# Interface mutations in a minibinder against a Paracoccaceae head-tail adaptor protein

The starting design was a 66-residue minibinder directed against the head-tail adaptor protein from Paracoccaceae.

Starting design: SLYKYMQGKLKAMIIQSKLAKEGEVSKKEVIKFFKKVYKEIKKYLSEEDIRELDDLIDFLIDYINQ

Target sequence: MSSLFDGVAGLLSDVFGGPVIYRPKGGDERAIQSVFRKAPLEAIDSDGHPVLIVAPTWRVRRDLAPEVARGDRIVPGDGVIYEIQNTHVSGSPASDAFILCELFEVDP

Predicted starting complex, target first:
Amino acid sequence: MSSLFDGVAGLLSDVFGGPVIYRPKGGDERAIQSVFRKAPLEAIDSDGHPVLIVAPTWRVRRDLAPEVARGDRIVPGDGVIYEIQNTHVSGSPASDAFILCELFEVDP
Amino acid sequence: SLYKYMQGKLKAMIIQSKLAKEGEVSKKEVIKFFKKVYKEIKKYLSEEDIRELDDLIDFLIDYINQ
Repeated sequence: MSSLFDGVAGLLSDVFGGPVIYRPKGGDERAIQSVFRKAPLEAIDSDGHPVLIVAPTWRVRRDLAPEVARGDRIVPGDGVIYEIQNTHVSGSPASDAFILCELFEVDP
Repeated sequence: SLYKYMQGKLKAMIIQSKLAKEGEVSKKEVIKFFKKVYKEIKKYLSEEDIRELDDLIDFLIDYINQ
């Protein structure tokens, strides 16, 4: 199935991303050119005061990592290991469409 | 062809957003360019392709403004 958007996620990964180590649960790790981002998110602490927290996400082409799932881990090279909390697949027919992974930090 | 023309516009938006983030071109002018491309090609697109174009533009604007 061909789409006007075939190859767009690949180009986004090349232009905006870098090598991210993907550690599937129970499998061998590999480096994948992909997009890791940490964005600040305003949250409320236990005392009711606003604080900024980090909202890490990982976008990976589904043709490079179709097996991504909750519990898998990634190492983006910032000295921290992340675990996939949730994945979101796009309804796009593009063969390389992103899978968006919501992450949380785990201990090394 | 029209298809190749539209693909070229999508790729141009991606490259321009990188240049805008790097300070090589104006962020404001690049966002205007996204709106121009959207208006120009949207009329040739299915609803599914329009959603994909919206998603792409949102991604690029978010990137530029980080």

The binder presented helices 1 and 3 to a largely hydrophobic surface. On helix 1, Y3, M6, Q7 and L10 gathered around target L4, while K11, I14 and K18 followed the helical stretch bearing target L11, L12, V15 and F16. On helix 3, D49 and E52 met target F5, L56 covered target V8 and L12, and F59, L60 and Y63 surrounded target F16. All structures and changes in binding described here were computed predictions, not measurements.

Each mutant was built from, and compared with, the best design at that point, termed the reference. Residues belong to the binder unless identified as the target's.

## Helix 3 and neighbouring positions on helix 1

In our computational screen, E52Y was predicted to weaken binding. E52 had rested against target F5 and S92 and formed a hydrogen bond with the serine. The tyrosine mutant could not be placed reliably on the target, so a poor fit of the ring was only a possible explanation.

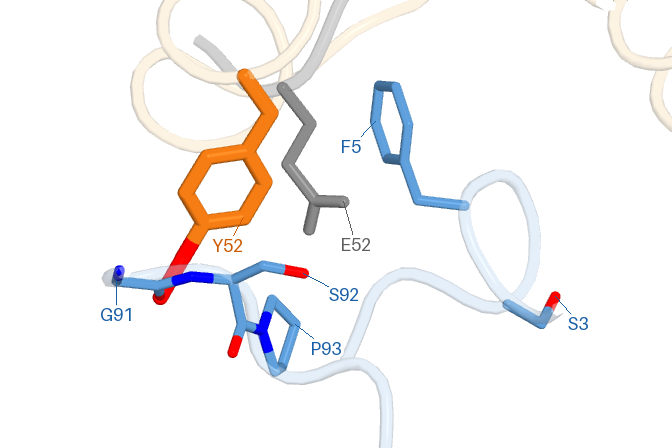
E52Y beside target F5, G91, S92 and P93, with the old side chain in gray, the new one in orange and target residues in blue. These views use one predicted model apiece and draw its polar contacts as dashes; the text goes by what most predictions agree on, which may be fewer bonds.

L53G weakened predicted binding to the target. L53 had only grazed target F5, yet the mutant had no well-defined binding mode. Glycine removes the side chain and favors helices poorly, so it may have loosened helix 3.

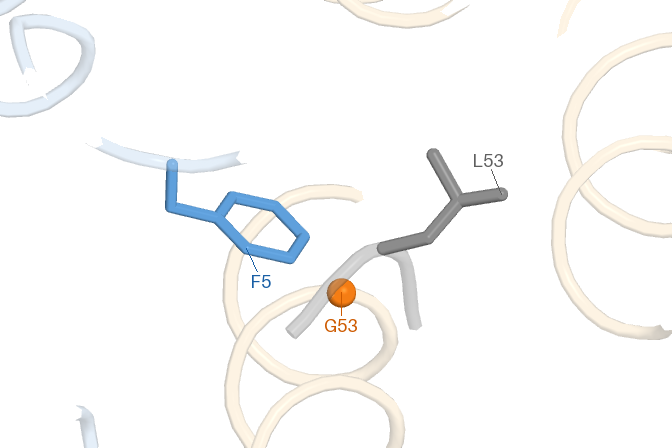
L53G shown with target F5.

Under L19A and D55Q together, the computed affinity remained about the same, and neither mutation was kept. Position 19 on helix 1 made no persistent target contact with either side chain, while position 55 went from none to a light touch on target S90. The hydrogen bond from E52 to target S92 disappeared, suggesting that it was not essential.

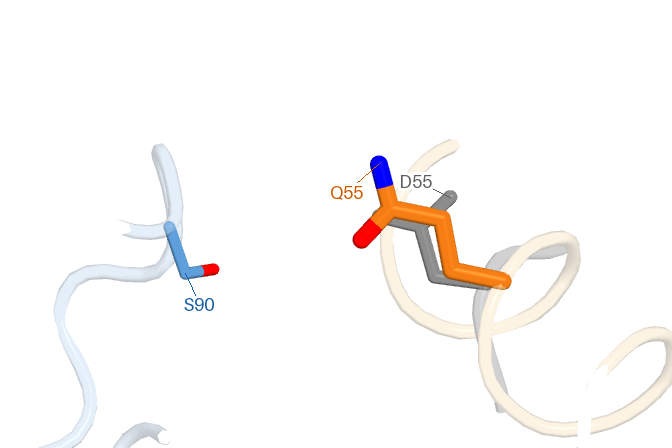
D55Q shown with target S90.

The combination of D49W and Q66Y was expected to weaken the complex. D49 had lain against target F5, and Q66, just beyond helix 3, had formed a hydrogen bond with target R37. No dependable arrangement emerged for the mutant, and the effects of the two aromatic replacements could not be separated.

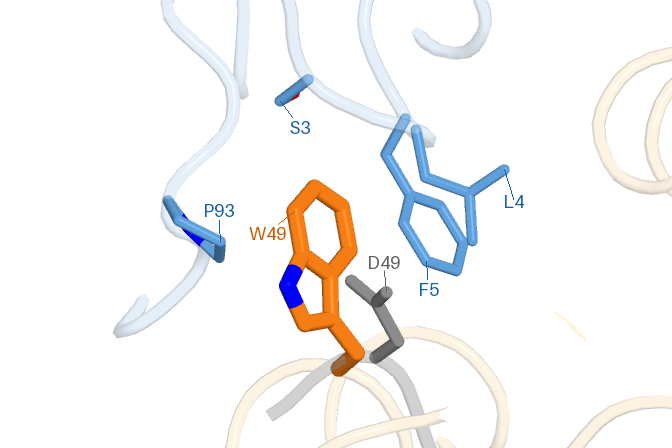
D49W near target S3, L4, F5 and P93.

As a result of L60Y, predicted affinity decreased sharply. L60 had contacted target F16, whereas the mutant's position on the target was uncertain. A site that accommodated leucine may have lacked room for a larger ring ending in a polar hydroxyl.

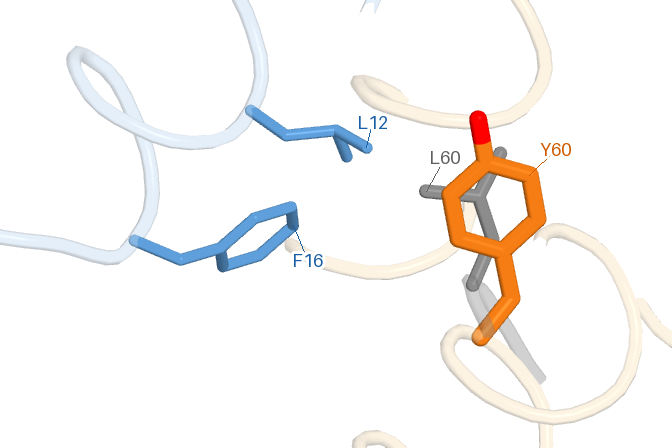
L60Y beside target L12 and F16.

In silico, I14M with L60A lowered affinity for the target. I14 had reached from helix 1 to target L11, L12, V15 and F16, sharing the last with L60. The mutant gave no trustworthy placement. A more flexible chain at 14 and a shorter one at 60 could each have impaired this hydrophobic packing.

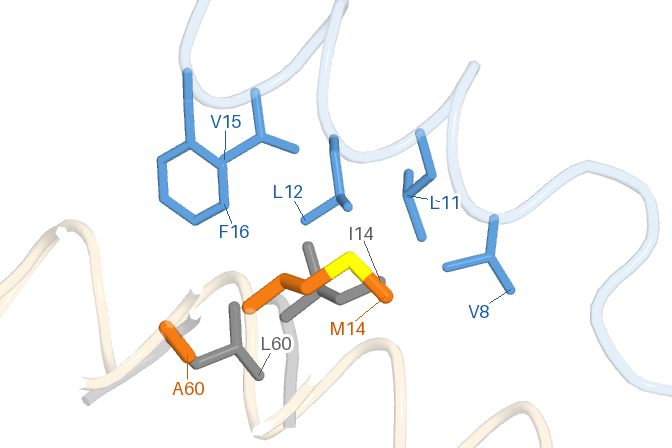
I14M and L60A with target V8, L11, L12, V15 and F16.

## Around target L4, F5 and the G91–P93 loop

In our computational screen, L10Y was predicted to strengthen binding, and this mutant became the reference. L10, on helix 1, had contacted target L4 and F5. Tyrosine lay against target F5 and V8 and formed a hydrogen bond with the backbone of target L4. Its ring and hydroxyl plausibly suited a loop offering both hydrophobic side chains and accessible backbone.

Nearby, L2 gained contact with target L4 as Q7 lost it, and L53 settled against target F5. The hydrogen bond from Y3 shifted from the backbone of target S3 to that of target D6.

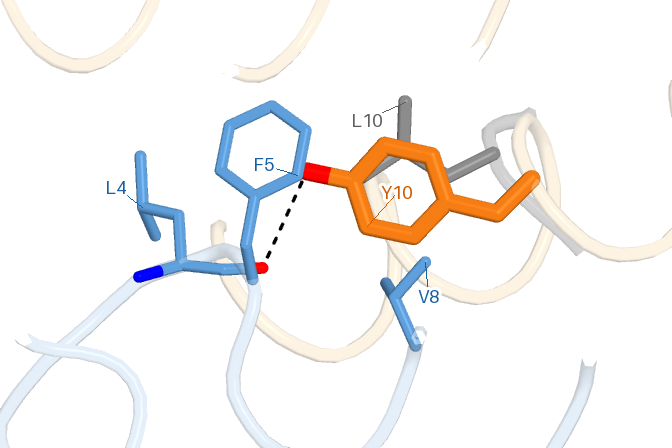
L10Y beside target L4, F5 and V8.

D49Y weakened modelled binding to the target. The tyrosine, on helix 3, retained the aspartate's contact with target F5 and also reached target L4. The added contact did not explain the decline.

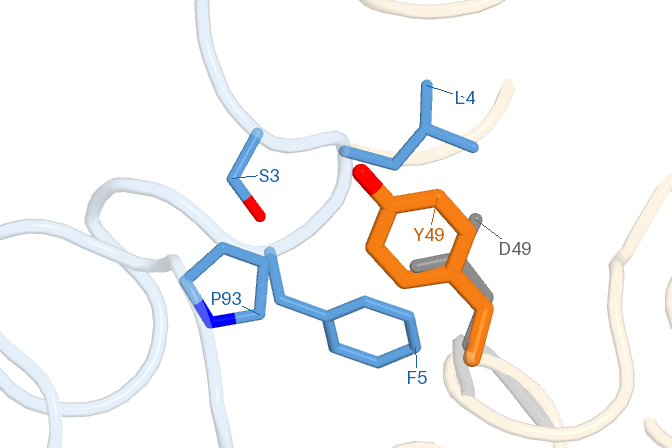
D49Y near target S3, L4, F5 and P93.

Under E52Y, now in the L10Y background, predicted affinity fell steeply. Tyrosine kept contact with target F5 and S92, extended to target G91 and P93, and replaced the glutamate's hydrogen bond with bonds to the backbone of target G91 and S92. Despite this wider footprint, the loop appeared to favor the slimmer, charged glutamate, for reasons the contacts did not reveal.

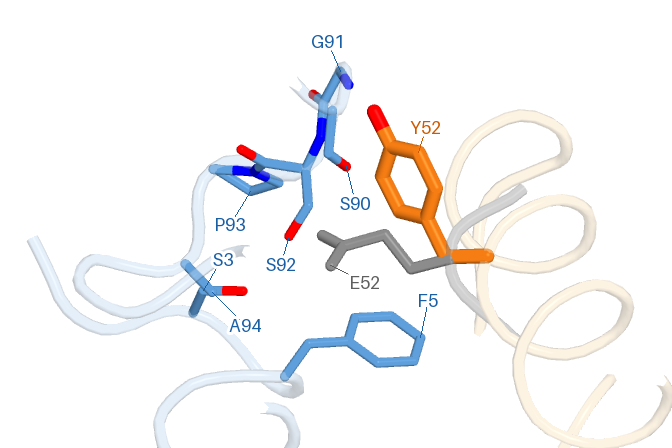
E52Y with target F5 and the target segment from S90 to A94.

L45V was expected to weaken the complex with the target. L45, in the loop preceding helix 3, had brushed target L4, whereas valine rested on target F5. No substantial contact was lost, so the cost may have arisen from the shorter, β-branched side chain's effect on the binder's own loop.

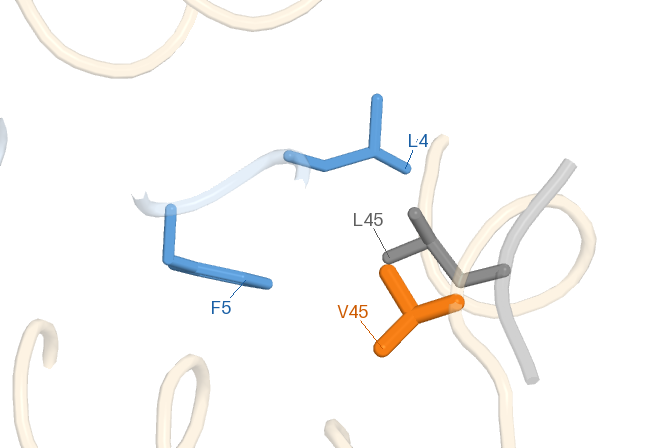
L45V shown with target L4 and F5.

## Along the target's helical surface

As a result of L56W, computed affinity decreased. Tryptophan preserved the leucine's contacts with target V8 and L12 and added target F5. Elsewhere, L45 met target F5, F59 met target R37, and E52 switched its hydrogen bond from target S92 to target S90. These scattered changes suggested that the bulky ring had shifted the seating of helix 3.

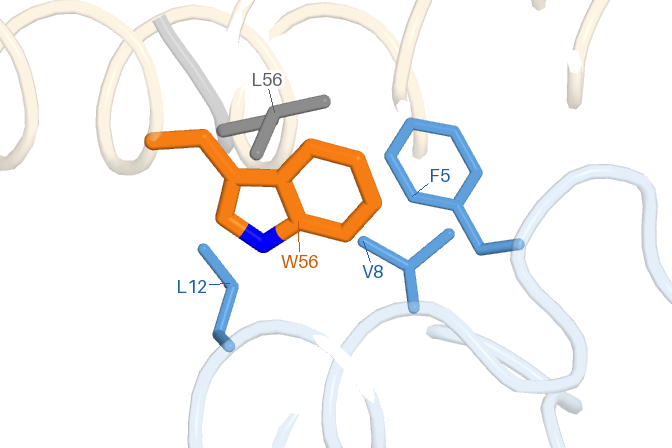
L56W beside target F5, V8 and L12.

In silico, K11W combined with E52Y greatly lowered affinity. W11 contacted target L11, as the lysine had. Y52 lay against target F5, S90, S92 and A97 without the glutamate's hydrogen bond, and L45 gained contact with target F5. E52Y alone had already been very unfavorable in this background, so the contribution of K11W remained unknown.

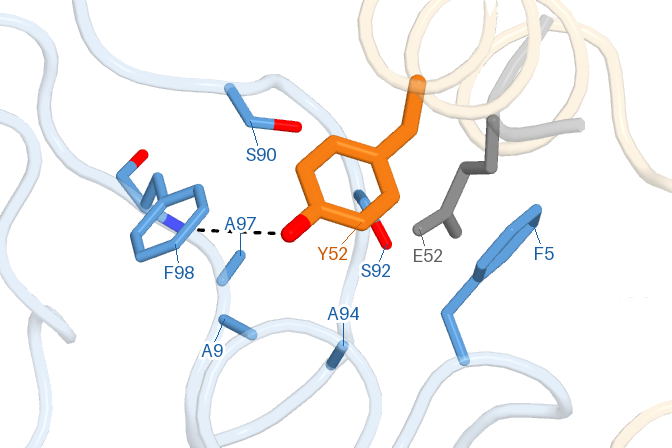
E52Y among target F5, S90, S92, A97 and F98.

In our computational screen, F59N was predicted to weaken binding. F59 had spanned helical target residues L12 and F16 and strand target residues V35 and R59, whereas asparagine only skimmed target R59. I14 also lost contact with target F16, and Y3 and Y10 lost their hydrogen bonds to the target backbone. A small polar amide evidently could not cover the surface bridged by the phenyl ring.

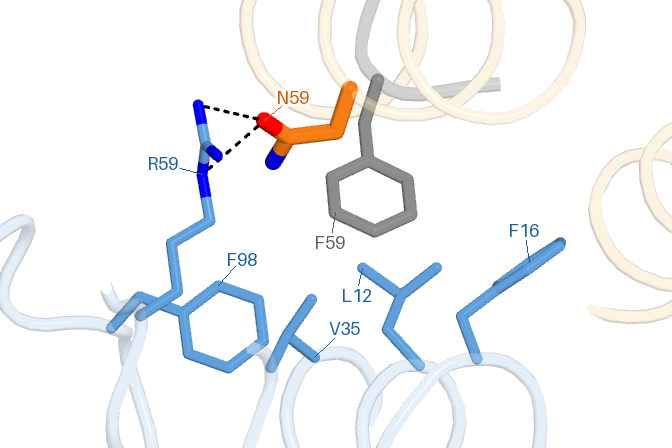
F59N with target L12, F16, V35, R59 and F98.

## Helices 1 and 3 facing the target's loops

Y10M greatly weakened predicted binding to the target. Methionine contacted target L4 and F5, like the original leucine, but lacked the tyrosine's reach to target V8 and its bond to the backbone of target L4. L2 lost contact with target L4, and Y3 moved from target D6 back to target S3. A flexible hydrophobic chain thus seemed a poor substitute for the phenol ring.

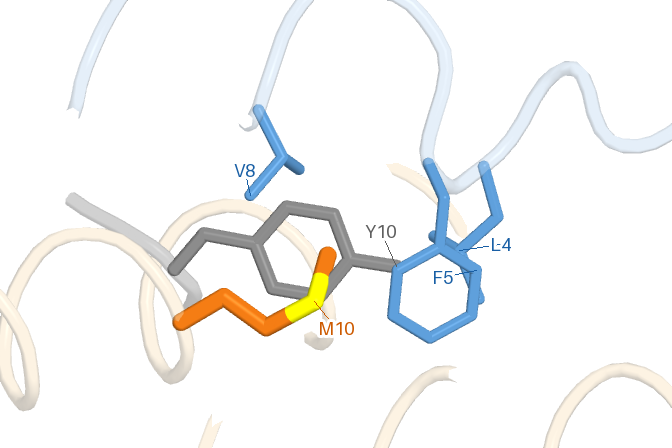
Y10M beside target L4, F5 and V8.

Under S17A and E48Q together, modelled affinity moved upward, and both joined L10Y in the reference. S17, on helix 1, had lightly touched target F16, while alanine made no lasting target contact. E48, on helix 3, had rested on target P93, while glutamine made only glancing contacts with target G91, S92 and P93. The contacts offered little explanation. Alanine may have stabilized its helix, or a neutral amide may have suited the target loop, but neither mutation was examined alone.

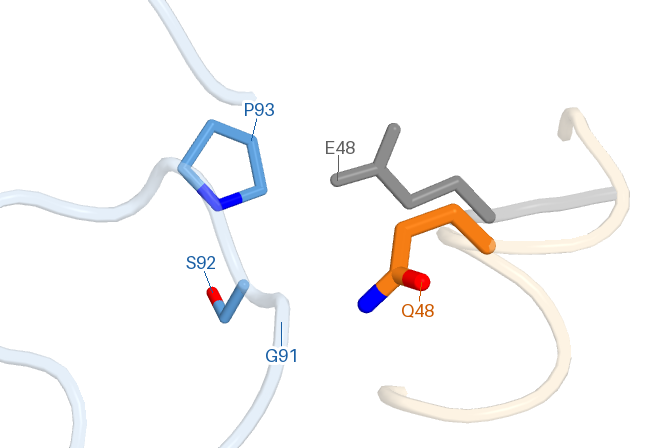
E48Q beside target G91, S92 and P93.

The pairing of Y3L and L56V was expected to weaken the complex. Y3 had contacted target M1 and L4 and bonded to the backbone of target D6, whereas leucine retained only target L4. V56 touched target F5 in place of target V8 and L12. M6 also lost contact with target L4, and Q7 lost the hydrogen bonds it made in this reference to the backbone of target L4 and D6. Either smaller side chain could have contributed.

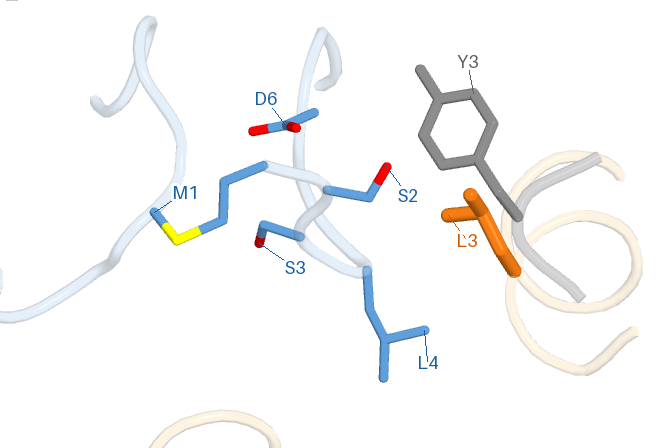
Y3L with target M1, S2, S3, L4 and D6.

As a result of the reversion Y10L, predicted affinity decreased. Leucine returned to target L4 and F5, giving up target V8 and the backbone hydrogen bond. L2 lost its contact with target L4, Q7 lost its bond to that residue, and Y3 bonded to target S3 instead of target D6, although Q48 gained contact with target P93. The result supported a role for Y10 in organizing helix 1 against the target's N-terminal loop.

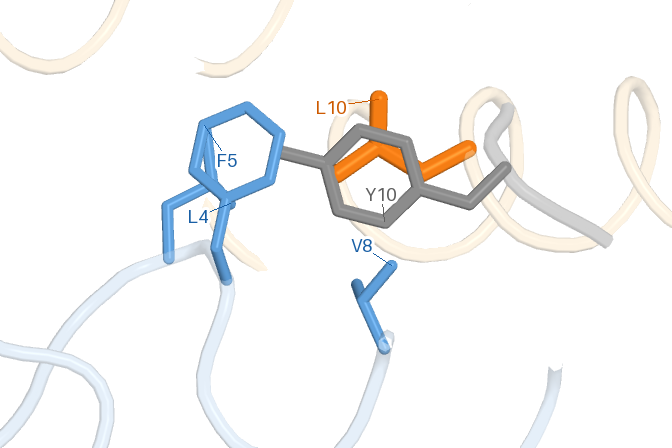
Y10L beside target L4, F5 and V8.

## Helix 3 from target F5 to F16 and R37

In silico, L53D with L60V lowered affinity severely. The leucines had contacted target F5 and F16, respectively, and the mutant could not be positioned with confidence. A carboxylate beside a phenyl ring would probably be costly to bury, and valine offers less reach and lower helix propensity than leucine. Their separate effects were unresolved.

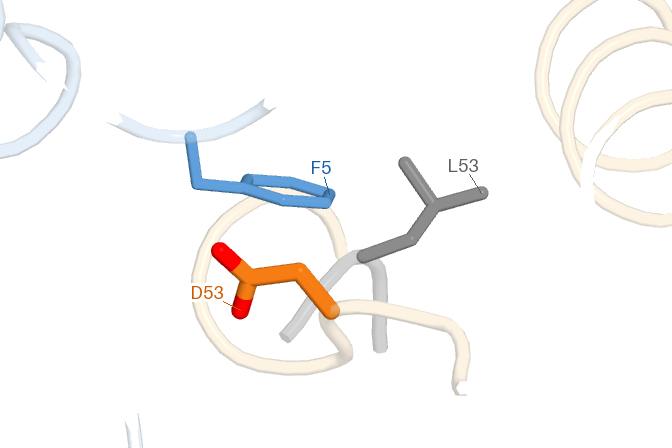
L53D near target F5, with the mutant superimposed on the earlier design's pose.

In our computational screen, Y63E was predicted to strengthen binding, and the mutation was retained. Glutamate kept the tyrosine's contact with target F16 and added a salt bridge with target R37, the likeliest source of the gain. K21 also reached target F16 and approached target R37, a meeting of positive charges that the new carboxylate may have tempered. The improvement came even though Y3 lost contact with target M1 and both Y3 and Y10 lost their hydrogen bonds to the target backbone.

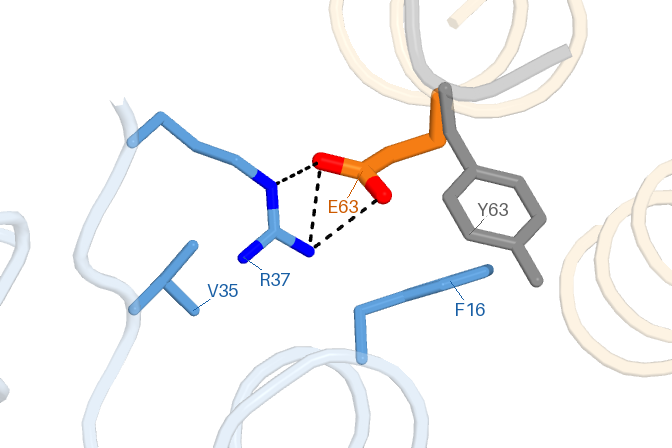
Y63E with target F16, V35 and R37.

## The interface as a whole

The best design carried L10Y, S17A, E48Q and Y63E. It was predicted to bind far better than the starting design, with a confidently modelled interface.

Final design: SLYKYMQGKYKAMIIQAKLAKEGEVSKKEVIKFFKKVYKEIKKYLSEQDIRELDDLIDFLIDEINQ

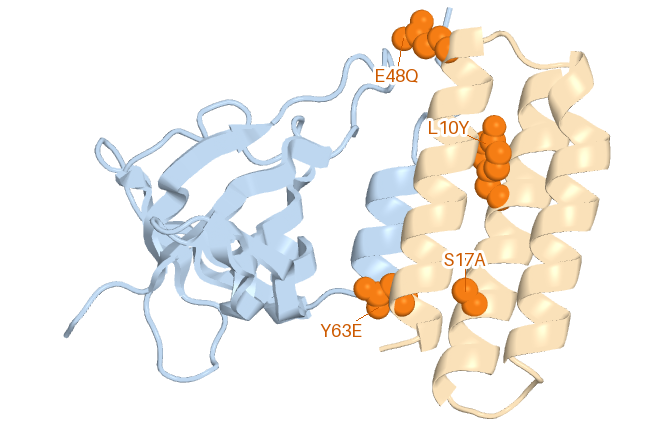
The final complex, with the target in pale blue, the binder in pale orange and the side chains that differ from the start as orange spheres.

The predictions favored close hydrophobic coverage of the target surface from L4 to F16. In the final design, L2, Y3 and M6 surrounded target L4, and I14 covered target L11, L12 and V15. Tyrosine was preferred over leucine or methionine at position 10, perhaps mainly for its packing on target F5 and V8, since its hydrogen bond did not persist. On helix 3, the favored residues were leucines at 53, 56 and 60 and a phenylalanine at 59 that bridged the target's helical and strand surfaces.

At the margins, the predictions favored polar side chains: glutamate at 63 opposite target R37, glutamate at 52 beside target S92, and aspartate at 49. Q7 bonded to the backbone of target L4 and D6, and Q48 to that of target G91, although the benefit of Q48 was seen only together with A17.

The predictions disfavored tyrosine at 49, 52 or 60, tryptophan at 56, glycine at 53, asparagine at 59 and valine at 45. Larger rings often touched more of the target while lowering predicted affinity, so the size and polarity suited to each site were better guides than the extent of contact.